# Mutating a nanobody against a MerR family regulator

The target is a MerR family DNA-binding transcriptional regulator from Actinomycetes.

Target sequence: MPNETGYTQDPADELLAIGPTARELQVSVETIRRWDAEGKIRSQRTLGGQRRFRRGDVDELLARLRAGTSS

Starting nanobody, numbered sequentially along the chain: QVQLQESGGGLVQAGSSLRLACAATGSNSSEADMGWYRQAPGKQRGMVAIIDPDGNADYADSVKGRFTISRDNAKNTVYLQMNSLKPEDTATYYCHALPGGGSRSGGGVLIYWGQGTQVTVSS

Predicted starting complex, target first:
């Protein structure tokens, strides 16, 4: 698995469920759903239709919120 | 695109109230989620409250029941009513805005910040 065509699993490509995402961003799950629907955060769906959020995207947003960086 | 101006901070005694205001100007400001983050010395900036254009609000657990966020869409202004203030509420309070979809974010949401207003609560 680790050496399939030289793939290295990038930790930033880890996918988070909506609960952990909401906890890290300090908002409710309902807010994460609305942000996703409005395009304020990106998600992808599992085969069962559940939202997943890329670790890199969540970490970037959280870092911007913690640093107070407009962009 | 969005500019934010806070007001209403100050030095107060524990148990007192303050009301912060944040006036927003610029495109998409009426469609933005708006709110307040705070940062005490030596701490990370953390969420206090946010409110969507329809008035639905989220609060940090530490302020629930004491703080109330509201907005006046006609004035593009968000308010934070802070009751029963504690020394632990001492921080710089920053207004923030997350505009609606279609923002010029290169991989995520655009975030705008005010310059901050100091709230100091003495025991």
């Amino acid at each position: 698995m680790p050496n399939e065509t030289g793939y290295t699993q990038d930790p930033a490509d880890e996918l988070l469920a909506i609960g952990p995402t909401a906890r890290e961003l300090q908002v409710s799950v309902e807010t994460i759903r609305r942000w996703d629907a409005e395009g304020k955060i990106r998600s992808q769906r599992t085969l069962g239709g559940q939202r997943r959020f890329r670790r890199g995207d969540v970490d970037e947003l959280l870092a911007r919120l913690r640093a107070g960086t407009s962009s | 695109q969005v500019q934010l101006q806070e007001s209403g901070g100050g030095l107060v005694q524990a148990g007192s109230s303050l009301r912060l205001a944040c006036a927003a100007t610029g495109s998409n400001s009426s469609e933005a989620d708006m709110g307040w983050y705070r940062q005490a010395p030596g701490k990370q900036r953390g969420m206090v409250a946010i409110i969507d254009p329809d008035g639905n609000a989220d609060y940090a657990d530490s302020v629930k029941g004491r703080f109330t966020i509201s907005r006046d869409n006609a004035k593009n202004t968000v308010y934070l009513q802070m009751n029963s203030l504690k020394p632990e509420d001492t921080a710089t309070y920053y207004c923030h805005a997350l505009p609606g979809g279609g923002s010029r974010s290169g991989g995520g949401v655009l975030i705008y910040w005010g310059q901050g207003t100091q709230v100091t609560v003495s025991s």

Every structure and outcome here is a computed prediction, not a laboratory measurement.

## 1. G107H+L110D

In the binder's CDR3, Gly107 has no consistent contact, and Leu110 grazes target Arg64 and Ser71. How would G107H+L110D change engagement with the target?

Result: It leaves predicted engagement about unchanged, and the starting design remains the incumbent.

His107 only brushes target Glu60, Asp110 keeps the same faint contacts, and binder Ile50 loses target Trp35. Both mutated sites probably contribute little here.

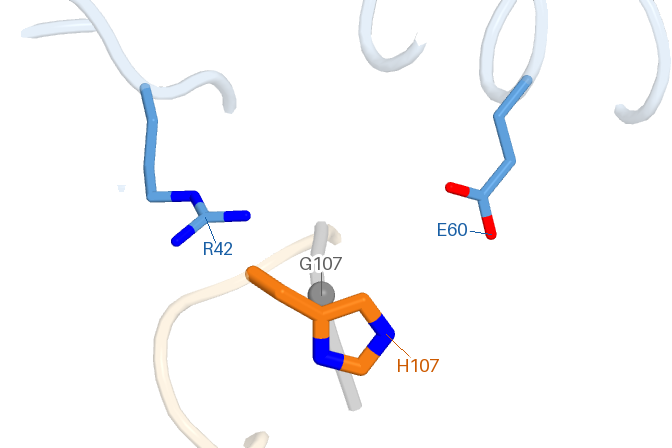
G107H near target Arg42 and Glu60, with the old side chain gray, the new one orange and target residues blue. Only one of the repeated predictions is pictured each time, with dashes for its possible hydrogen bonds; the description keeps to bonds found in a majority of the models.

## 2. D52F+G108L

Binder Asp52, in CDR2, forms a salt bridge with target Arg34, while Gly108 in CDR3 has no regular partner. How does the D52F+G108L mutant bind compared with the incumbent?

Result: It is predicted to bind far more tightly, and becomes the incumbent.

Phe52 lies against target Thr31 and Arg34, and Leu108 reaches target Glu60. Arg34 trades its salt bridges with binder residues 33 and 52 for one with Asp54, and also meets binder Asn56. Binder Met47 gains target Val27. The larger hydrophobic side chains plausibly bury more surface while Arg34 stays paired, though their contributions cannot be separated.

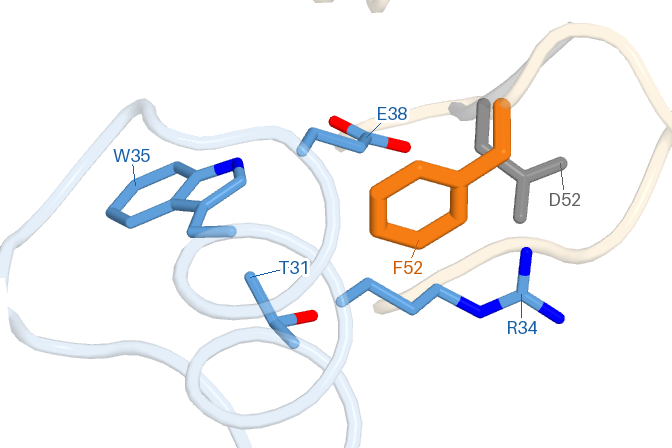
D52F with target Thr31, Arg34, Trp35 and Glu38.

## 3. I50S

Binder Ile50, in CDR2, rests against target Trp35. Is I50S harmful or helpful?

Result: Very harmful, according to the prediction.

Ser50 makes no lasting contact, and binder Met47 loses target Val27. Binder Phe52 now touches Trp35, without making up the loss. A small polar side chain probably leaves a gap beside the tryptophan ring.

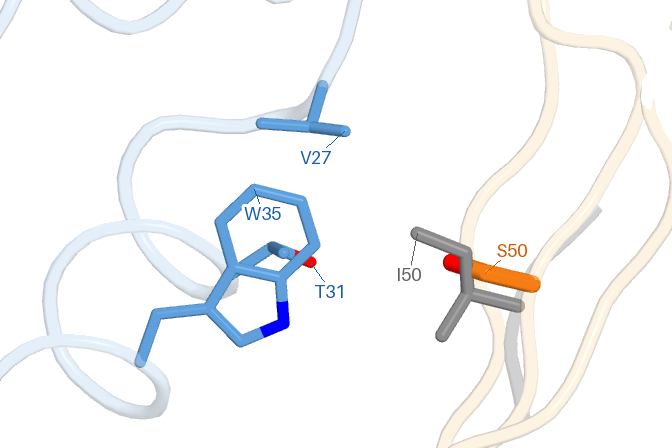
I50S with target Val27, Thr31 and Trp35.

## 4. N56G+R104N

Binder Asn56, in CDR2, leans on target Arg34. Arg104, in CDR3, hydrogen-bonds to the backbone of target Gly39 but sits near the like-charged target Arg42. With N56G+R104N, would the complex be more or less stable?

Result: About equally stable in the prediction, so the incumbent stays.

Gly56 scarcely reaches Arg34, and Asn104 leaves the interface. The lost contacts may be minor, or relief from charge repulsion may offset them.

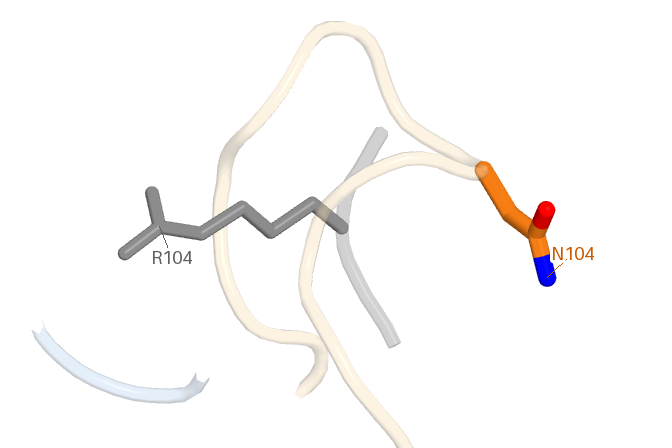
R104N, with the old binder laid onto the new pose and no target residue close enough to draw.

## 5. G100P

Binder Gly100, in CDR3, has no persistent contact with the target. Which way does affinity move with G100P?

Result: Upward, in the prediction, and this mutant takes over as incumbent.

Pro100 only skims target Lys40. Binder Leu98 loses a backbone hydrogen bond to Lys40, and binder Arg104 loses both its bond to target Gly39 and its proximity to target Arg42. The contacts offer no clear explanation; proline may stiffen the loop in a useful shape.

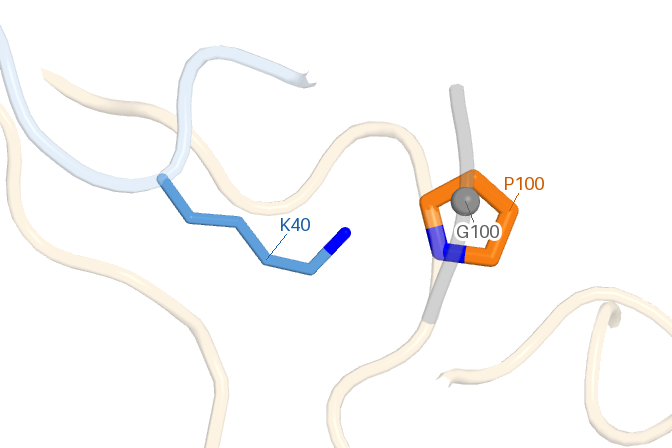
G100P beside target Lys40.

## 6. L98Q+Y112E

In CDR3, binder Leu98 sits against target Trp35 and Lys40, and Tyr112 lightly touches target Ser70. What would L98Q+Y112E do to engagement?

Result: It greatly weakens predicted engagement.

Gln98 keeps both partners and adds a backbone hydrogen bond to Lys40, while Glu112 loses contact. Binder Ile111 and Trp113 lose backbone hydrogen bonds to target Ser71 and Ser70. A polar amide may suit Trp35 poorly, or the new charge may unsettle the neighboring backbone.

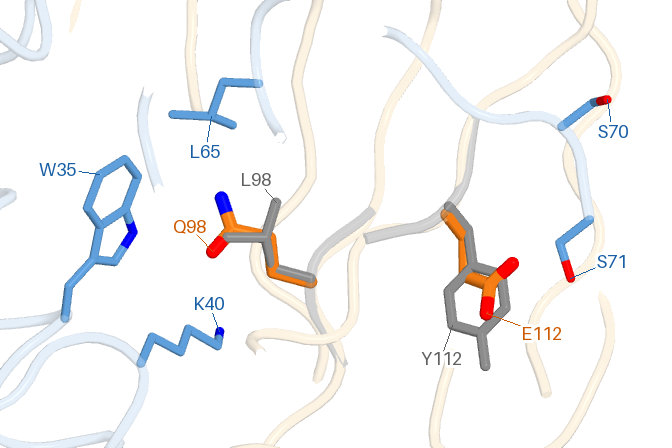
L98Q+Y112E with target Trp35, Lys40, Leu65, Ser70 and Ser71.

## 7. V109T

Binder Val109, in CDR3, touches target Lys40 and hydrogen-bonds through its backbone to target Arg64. How does the V109T mutant compare with the incumbent?

Result: It is expected to bind about as well, and is not carried forward.

Thr109 preserves both interactions, probably because threonine has nearly the shape of valine.

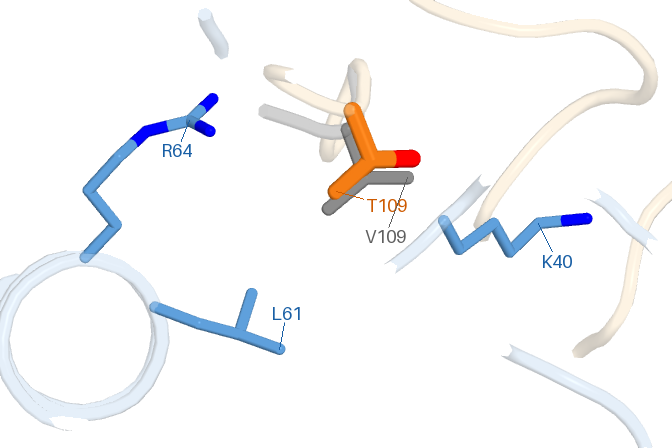
V109T with target Lys40, Leu61 and Arg64.

## 8. G107A+Y112A

Binder Gly107 now grazes target Arg42, as Tyr112 does target Ser70. Does G107A+Y112A help or harm?

Result: Neither, the prediction suggests, and the incumbent stands.

Ala107 has no regular contact, and Ala112 still brushes Ser70. Binder Val109 and Ile111 gain backbone hydrogen bonds to target Ser71, while Ile111 loses target Leu65. The ring at 112 seems dispensable, so its removal alone is unlikely to explain mutant 6.

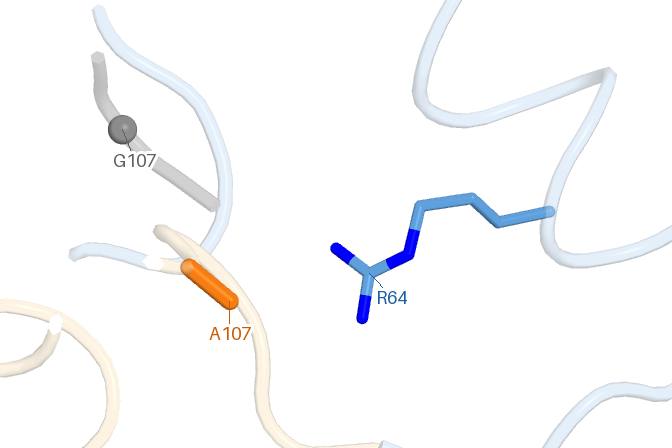
G107A near target Arg64, with the old binder laid onto the new pose.

## 9. D54W+L98Y

Binder Asp54, in CDR2, pairs with the charge of target Arg34, and Leu98 contacts target Trp35 and Lys40. Would D54W+L98Y make the complex more or less stable?

Result: Much less stable, by prediction.

The binder cannot be placed reliably, so its new contacts are unknown. Tryptophan cannot form the salt bridge, and tyrosine may crowd the site at 98; either could be responsible.

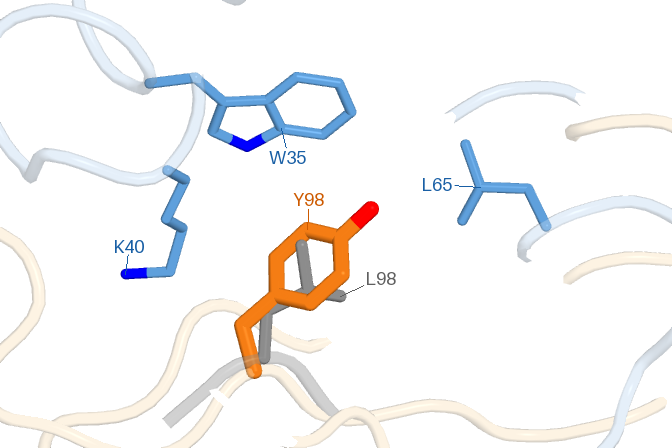
L98Y with target Trp35, Lys40 and Leu65, the mutant laid onto the earlier design's pose.

## 10. F52L+L110P

Binder Phe52 covers target Thr31 and Arg34, while Leu110 just reaches target Ser71. Where does affinity go with F52L+L110P?

Result: Predicted affinity goes sharply downward.

Leu52 keeps Arg34 but misses Thr31, and Pro110 remains marginal. Binder Met47 loses target Val27, and binder Asn56 loses Arg34. Leucine may be a poor substitute for the flat ring, although proline could also distort CDR3.

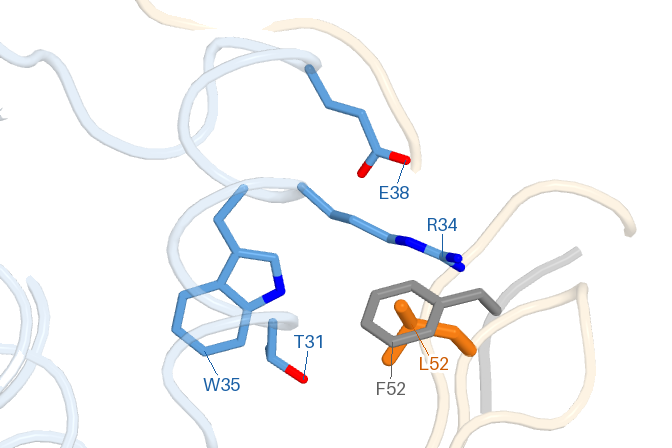
F52L with target Thr31, Arg34, Trp35 and Glu38.

## 11. G107Y+L110D

Binder Gly107 and Leu110 make only glancing contact, with target Arg42 and Ser71 respectively. How would G107Y+L110D alter engagement?

Result: It strengthens predicted engagement, and this mutant is the new incumbent.

Tyr107 settles against target Glu60 and Arg64, and binder Leu108 now meets target Lys40, Ile41 and Arg42. Asp110 remains peripheral, as in mutant 1. The contacts suggest that the ring covers the target's helix and helps seat the loop, but tyrosine is never tested alone.

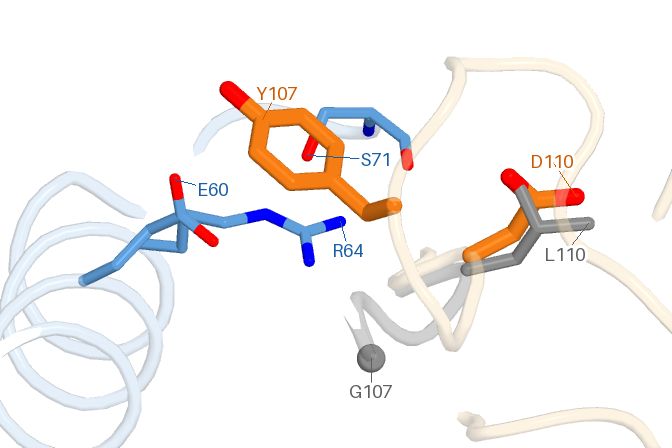
G107Y+L110D with target Glu60, Arg64 and Ser71, the old binder laid onto the new pose.

## 12. S103R+V109T

In CDR3, binder Ser103 has no regular partner, while Val109 contacts target Lys40 and bonds to target Arg64. How does the S103R+V109T mutant bind relative to the incumbent?

Result: It is predicted to bind more weakly.

Arg103 finds no partner, and Thr109 retains only a faint touch on Arg64. Binder Tyr107 loses Arg64, and Leu108 exchanges target Lys40 and Arg42 for Glu60. Since V109T alone was tolerated earlier, the arginine or the combination may disturb the loop near this positively charged surface.

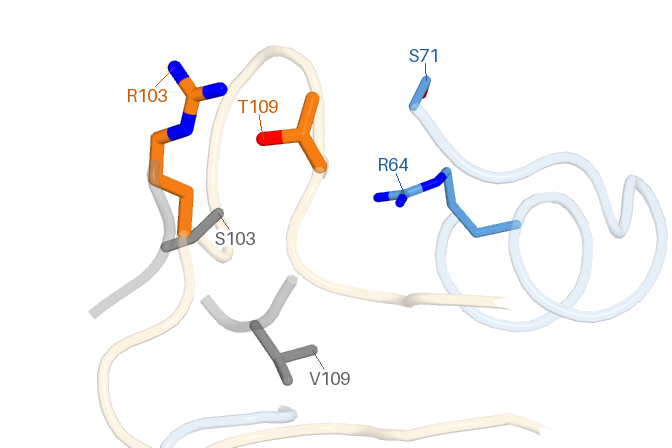
S103R+V109T with target Arg64 and Ser71, the old binder laid onto the new pose.

## 13. D33E

Binder Asp33, in CDR1, hydrogen-bonds to target Trp35 and forms a salt bridge with target Lys40, close to the like-charged target Glu38. Is D33E helpful or harmful?

Result: Apparently neither, in the prediction, so Asp33 stays.

Glu33 keeps these interactions and also presses against Trp35, while binder Ile50 loses that contact. The site seems to accept either length of acid.

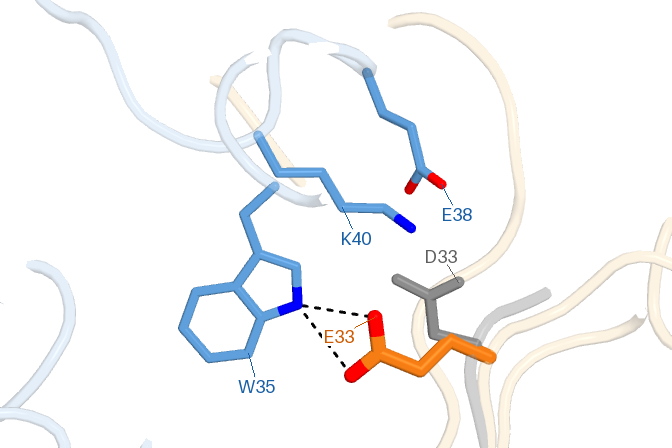
D33E with target Trp35, Glu38 and Lys40.

## 14. S29A+N56D

Binder Ser29, in CDR1, makes no sustained contact, and Asn56 lies against target Arg34. What would S29A+N56D do to the stability of the complex?

Result: Predicted stability is about the same, and the incumbent is kept.

Ala29 stays out of contact, and Asp56 adds a salt bridge to Arg34. Another acid may bring little because binder Asp54 already pairs with that arginine.

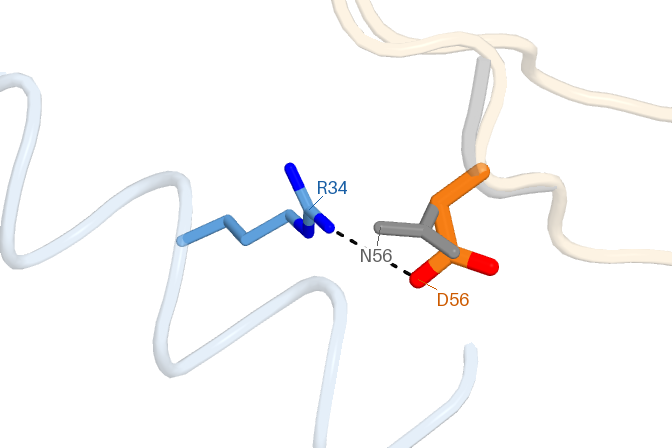
N56D beside target Arg34.

## 15. F52D+L98F

Binder Phe52 contacts target Thr31 and Arg34. Leu98 contacts target Trp35 and Lys40, with a backbone hydrogen bond to the lysine. Which direction does affinity take with F52D+L98F?

Result: Far downward, according to the prediction.

Asp52 regains its salt bridge to Arg34 but loses Thr31, and Phe98 additionally reaches target Leu61. The binder shifts, losing the contacts of its Met47, Ile50 and Asp54 with target Val27, Trp35 and Arg34 respectively. Removing the ring at 52, adding bulk at 98, or both may spoil the fit.

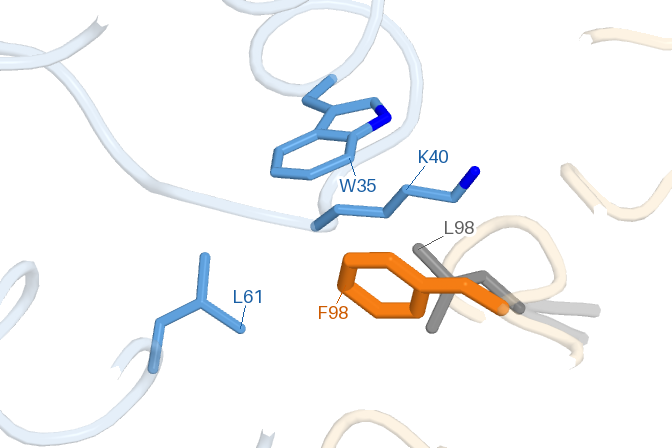
L98F with target Trp35, Lys40 and Leu61.

## 16. P99L+V109T

Binder Pro99, in CDR3, brushes target Lys40, while Val109 rests on that lysine and bonds to target Arg64. How would P99L+V109T affect engagement?

Result: Predicted engagement hardly changes, and neither mutation is kept.

Leu99 remains marginal, and Thr109 keeps valine's contacts while adding a hydrogen bond to Arg64. Binder Pro100 gains contact with Lys40, and Ile50 loses target Trp35. Threonine is tolerated again, which casts more suspicion on Arg103 in mutant 12.

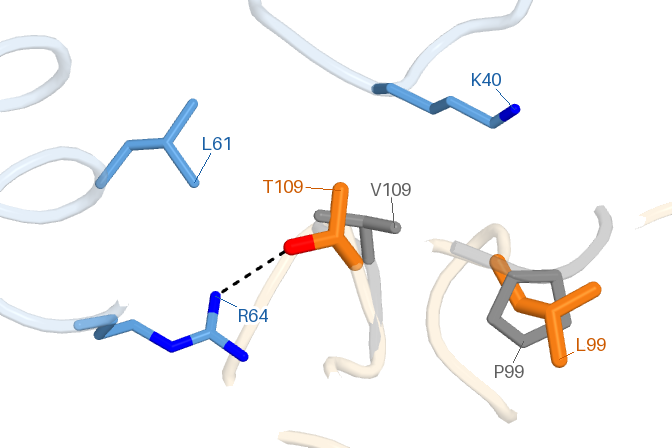
P99L+V109T with target Lys40, Leu61 and Arg64.

## 17. F52V+Y107I

Binder Phe52 lies on target Thr31 and Arg34, and Tyr107 on target Glu60 and Arg64. How does the F52V+Y107I mutant measure up to the incumbent?

Result: It is expected to bind far more weakly.

Val52 holds only Arg34, and Ile107 moves to target Ile41, Asp57 and Leu61. Binder Gln44 loses a hydrogen bond to target Arg66, while Met47 loses one to target Gln26 and its contact with Val27. Branched side chains probably cannot reproduce the rings' broad contacts, though either mutation could dominate.

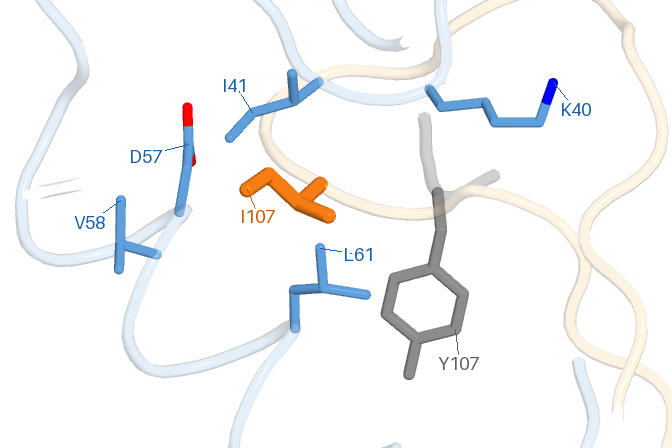
Y107I with target Lys40, Ile41, Asp57, Val58 and Leu61, the old binder laid onto the new pose.

## 18. E31K

Binder Glu31, in CDR1, has no regular contact with the target. Is E31K harmful or helpful?

Result: Neither, as predicted here, and the incumbent remains.

Lys31 also finds no partner, so the charge reversal is probably too far from the target to matter.

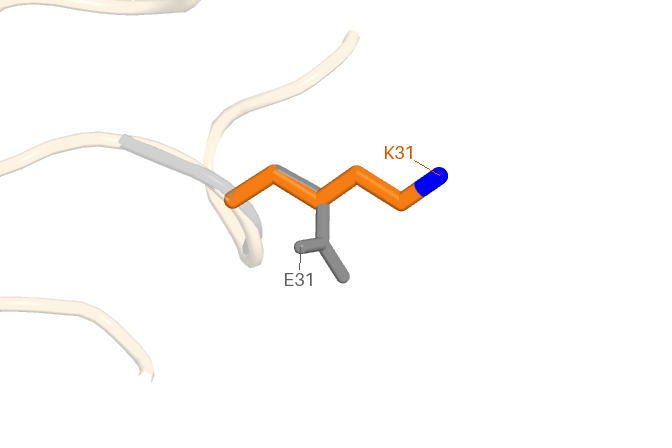
E31K, with no target residue close enough to draw.

## 19. D33M+I50S

Binder Asp33 bonds to target Trp35 and Lys40 near Glu38, and Ile50 rests against Trp35. With D33M+I50S, is the complex more or less stable?

Result: Far less stable, in the prediction.

Met33 touches Trp35 but gives up the hydrogen bond and salt bridge. Ser50 again loses contact, and binder Met47 again loses target Val27. I50S alone was very costly earlier and could explain this, leaving methionine's effect uncertain.

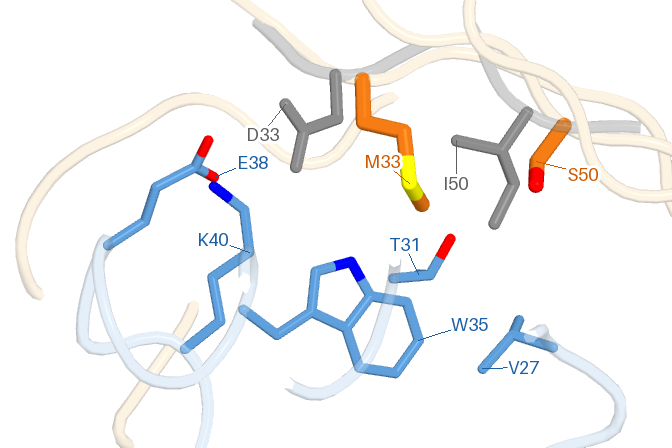
D33M+I50S with target Val27, Thr31, Trp35, Glu38 and Lys40.

## What this target wants from a binder

The best design is mutant 11, carrying D52F+G100P+G107Y+G108L+L110D. It is predicted to bind far better than the start, with a confidently modelled interface.

Final sequence: QVQLQESGGGLVQAGSSLRLACAATGSNSSEADMGWYRQAPGKQRGMVAIIFPDGNADYADSVKGRFTISRDNAKNTVYLQMNSLKPEDTATYYCHALPPGGSRSGYLVDIYWGQGTQVTVSS

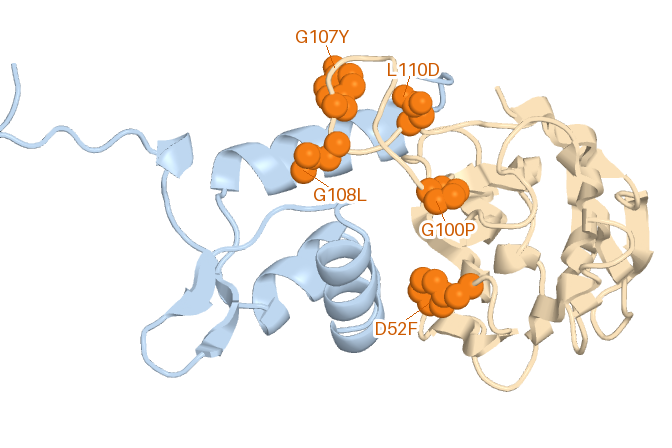
The final complex, with the target pale blue, the binder pale orange and side chains that differ from the start as orange spheres.

Around target Thr31, Arg34 and Trp35, the predictions favor hydrophobic cover with acids alongside. Binder Ile50 and Leu98 contact Trp35, Phe52 spans Thr31 and Arg34, Asp54 pairs with Arg34, and aspartate or glutamate at 33 pairs with Lys40. The evidence for Ile50 is the most direct, since the replacements at 52, 54 and 98 all come with other mutations.

In CDR3, the predictions favor proline at 100, together with tyrosine at 107 against target Glu60 and Arg64 and leucine at 108 against target Lys40, Ile41 and Arg42. Valine or threonine fits at 109. Binder Tyr37, Ile111 and Trp113 gather around target Leu65, Met47 meets target Gln26 and Val27, and Asp58 hydrogen-bonds to target Ser28 and Thr31, although none of these is tested by mutation.

The predictions argue against serine at 50 and, less directly, against removing the rings at 52 and 107, placing polar or aromatic side chains at 98, or adding arginine at 103. Changes at 29, 31 and 56 appear to offer little, even when they add a salt bridge.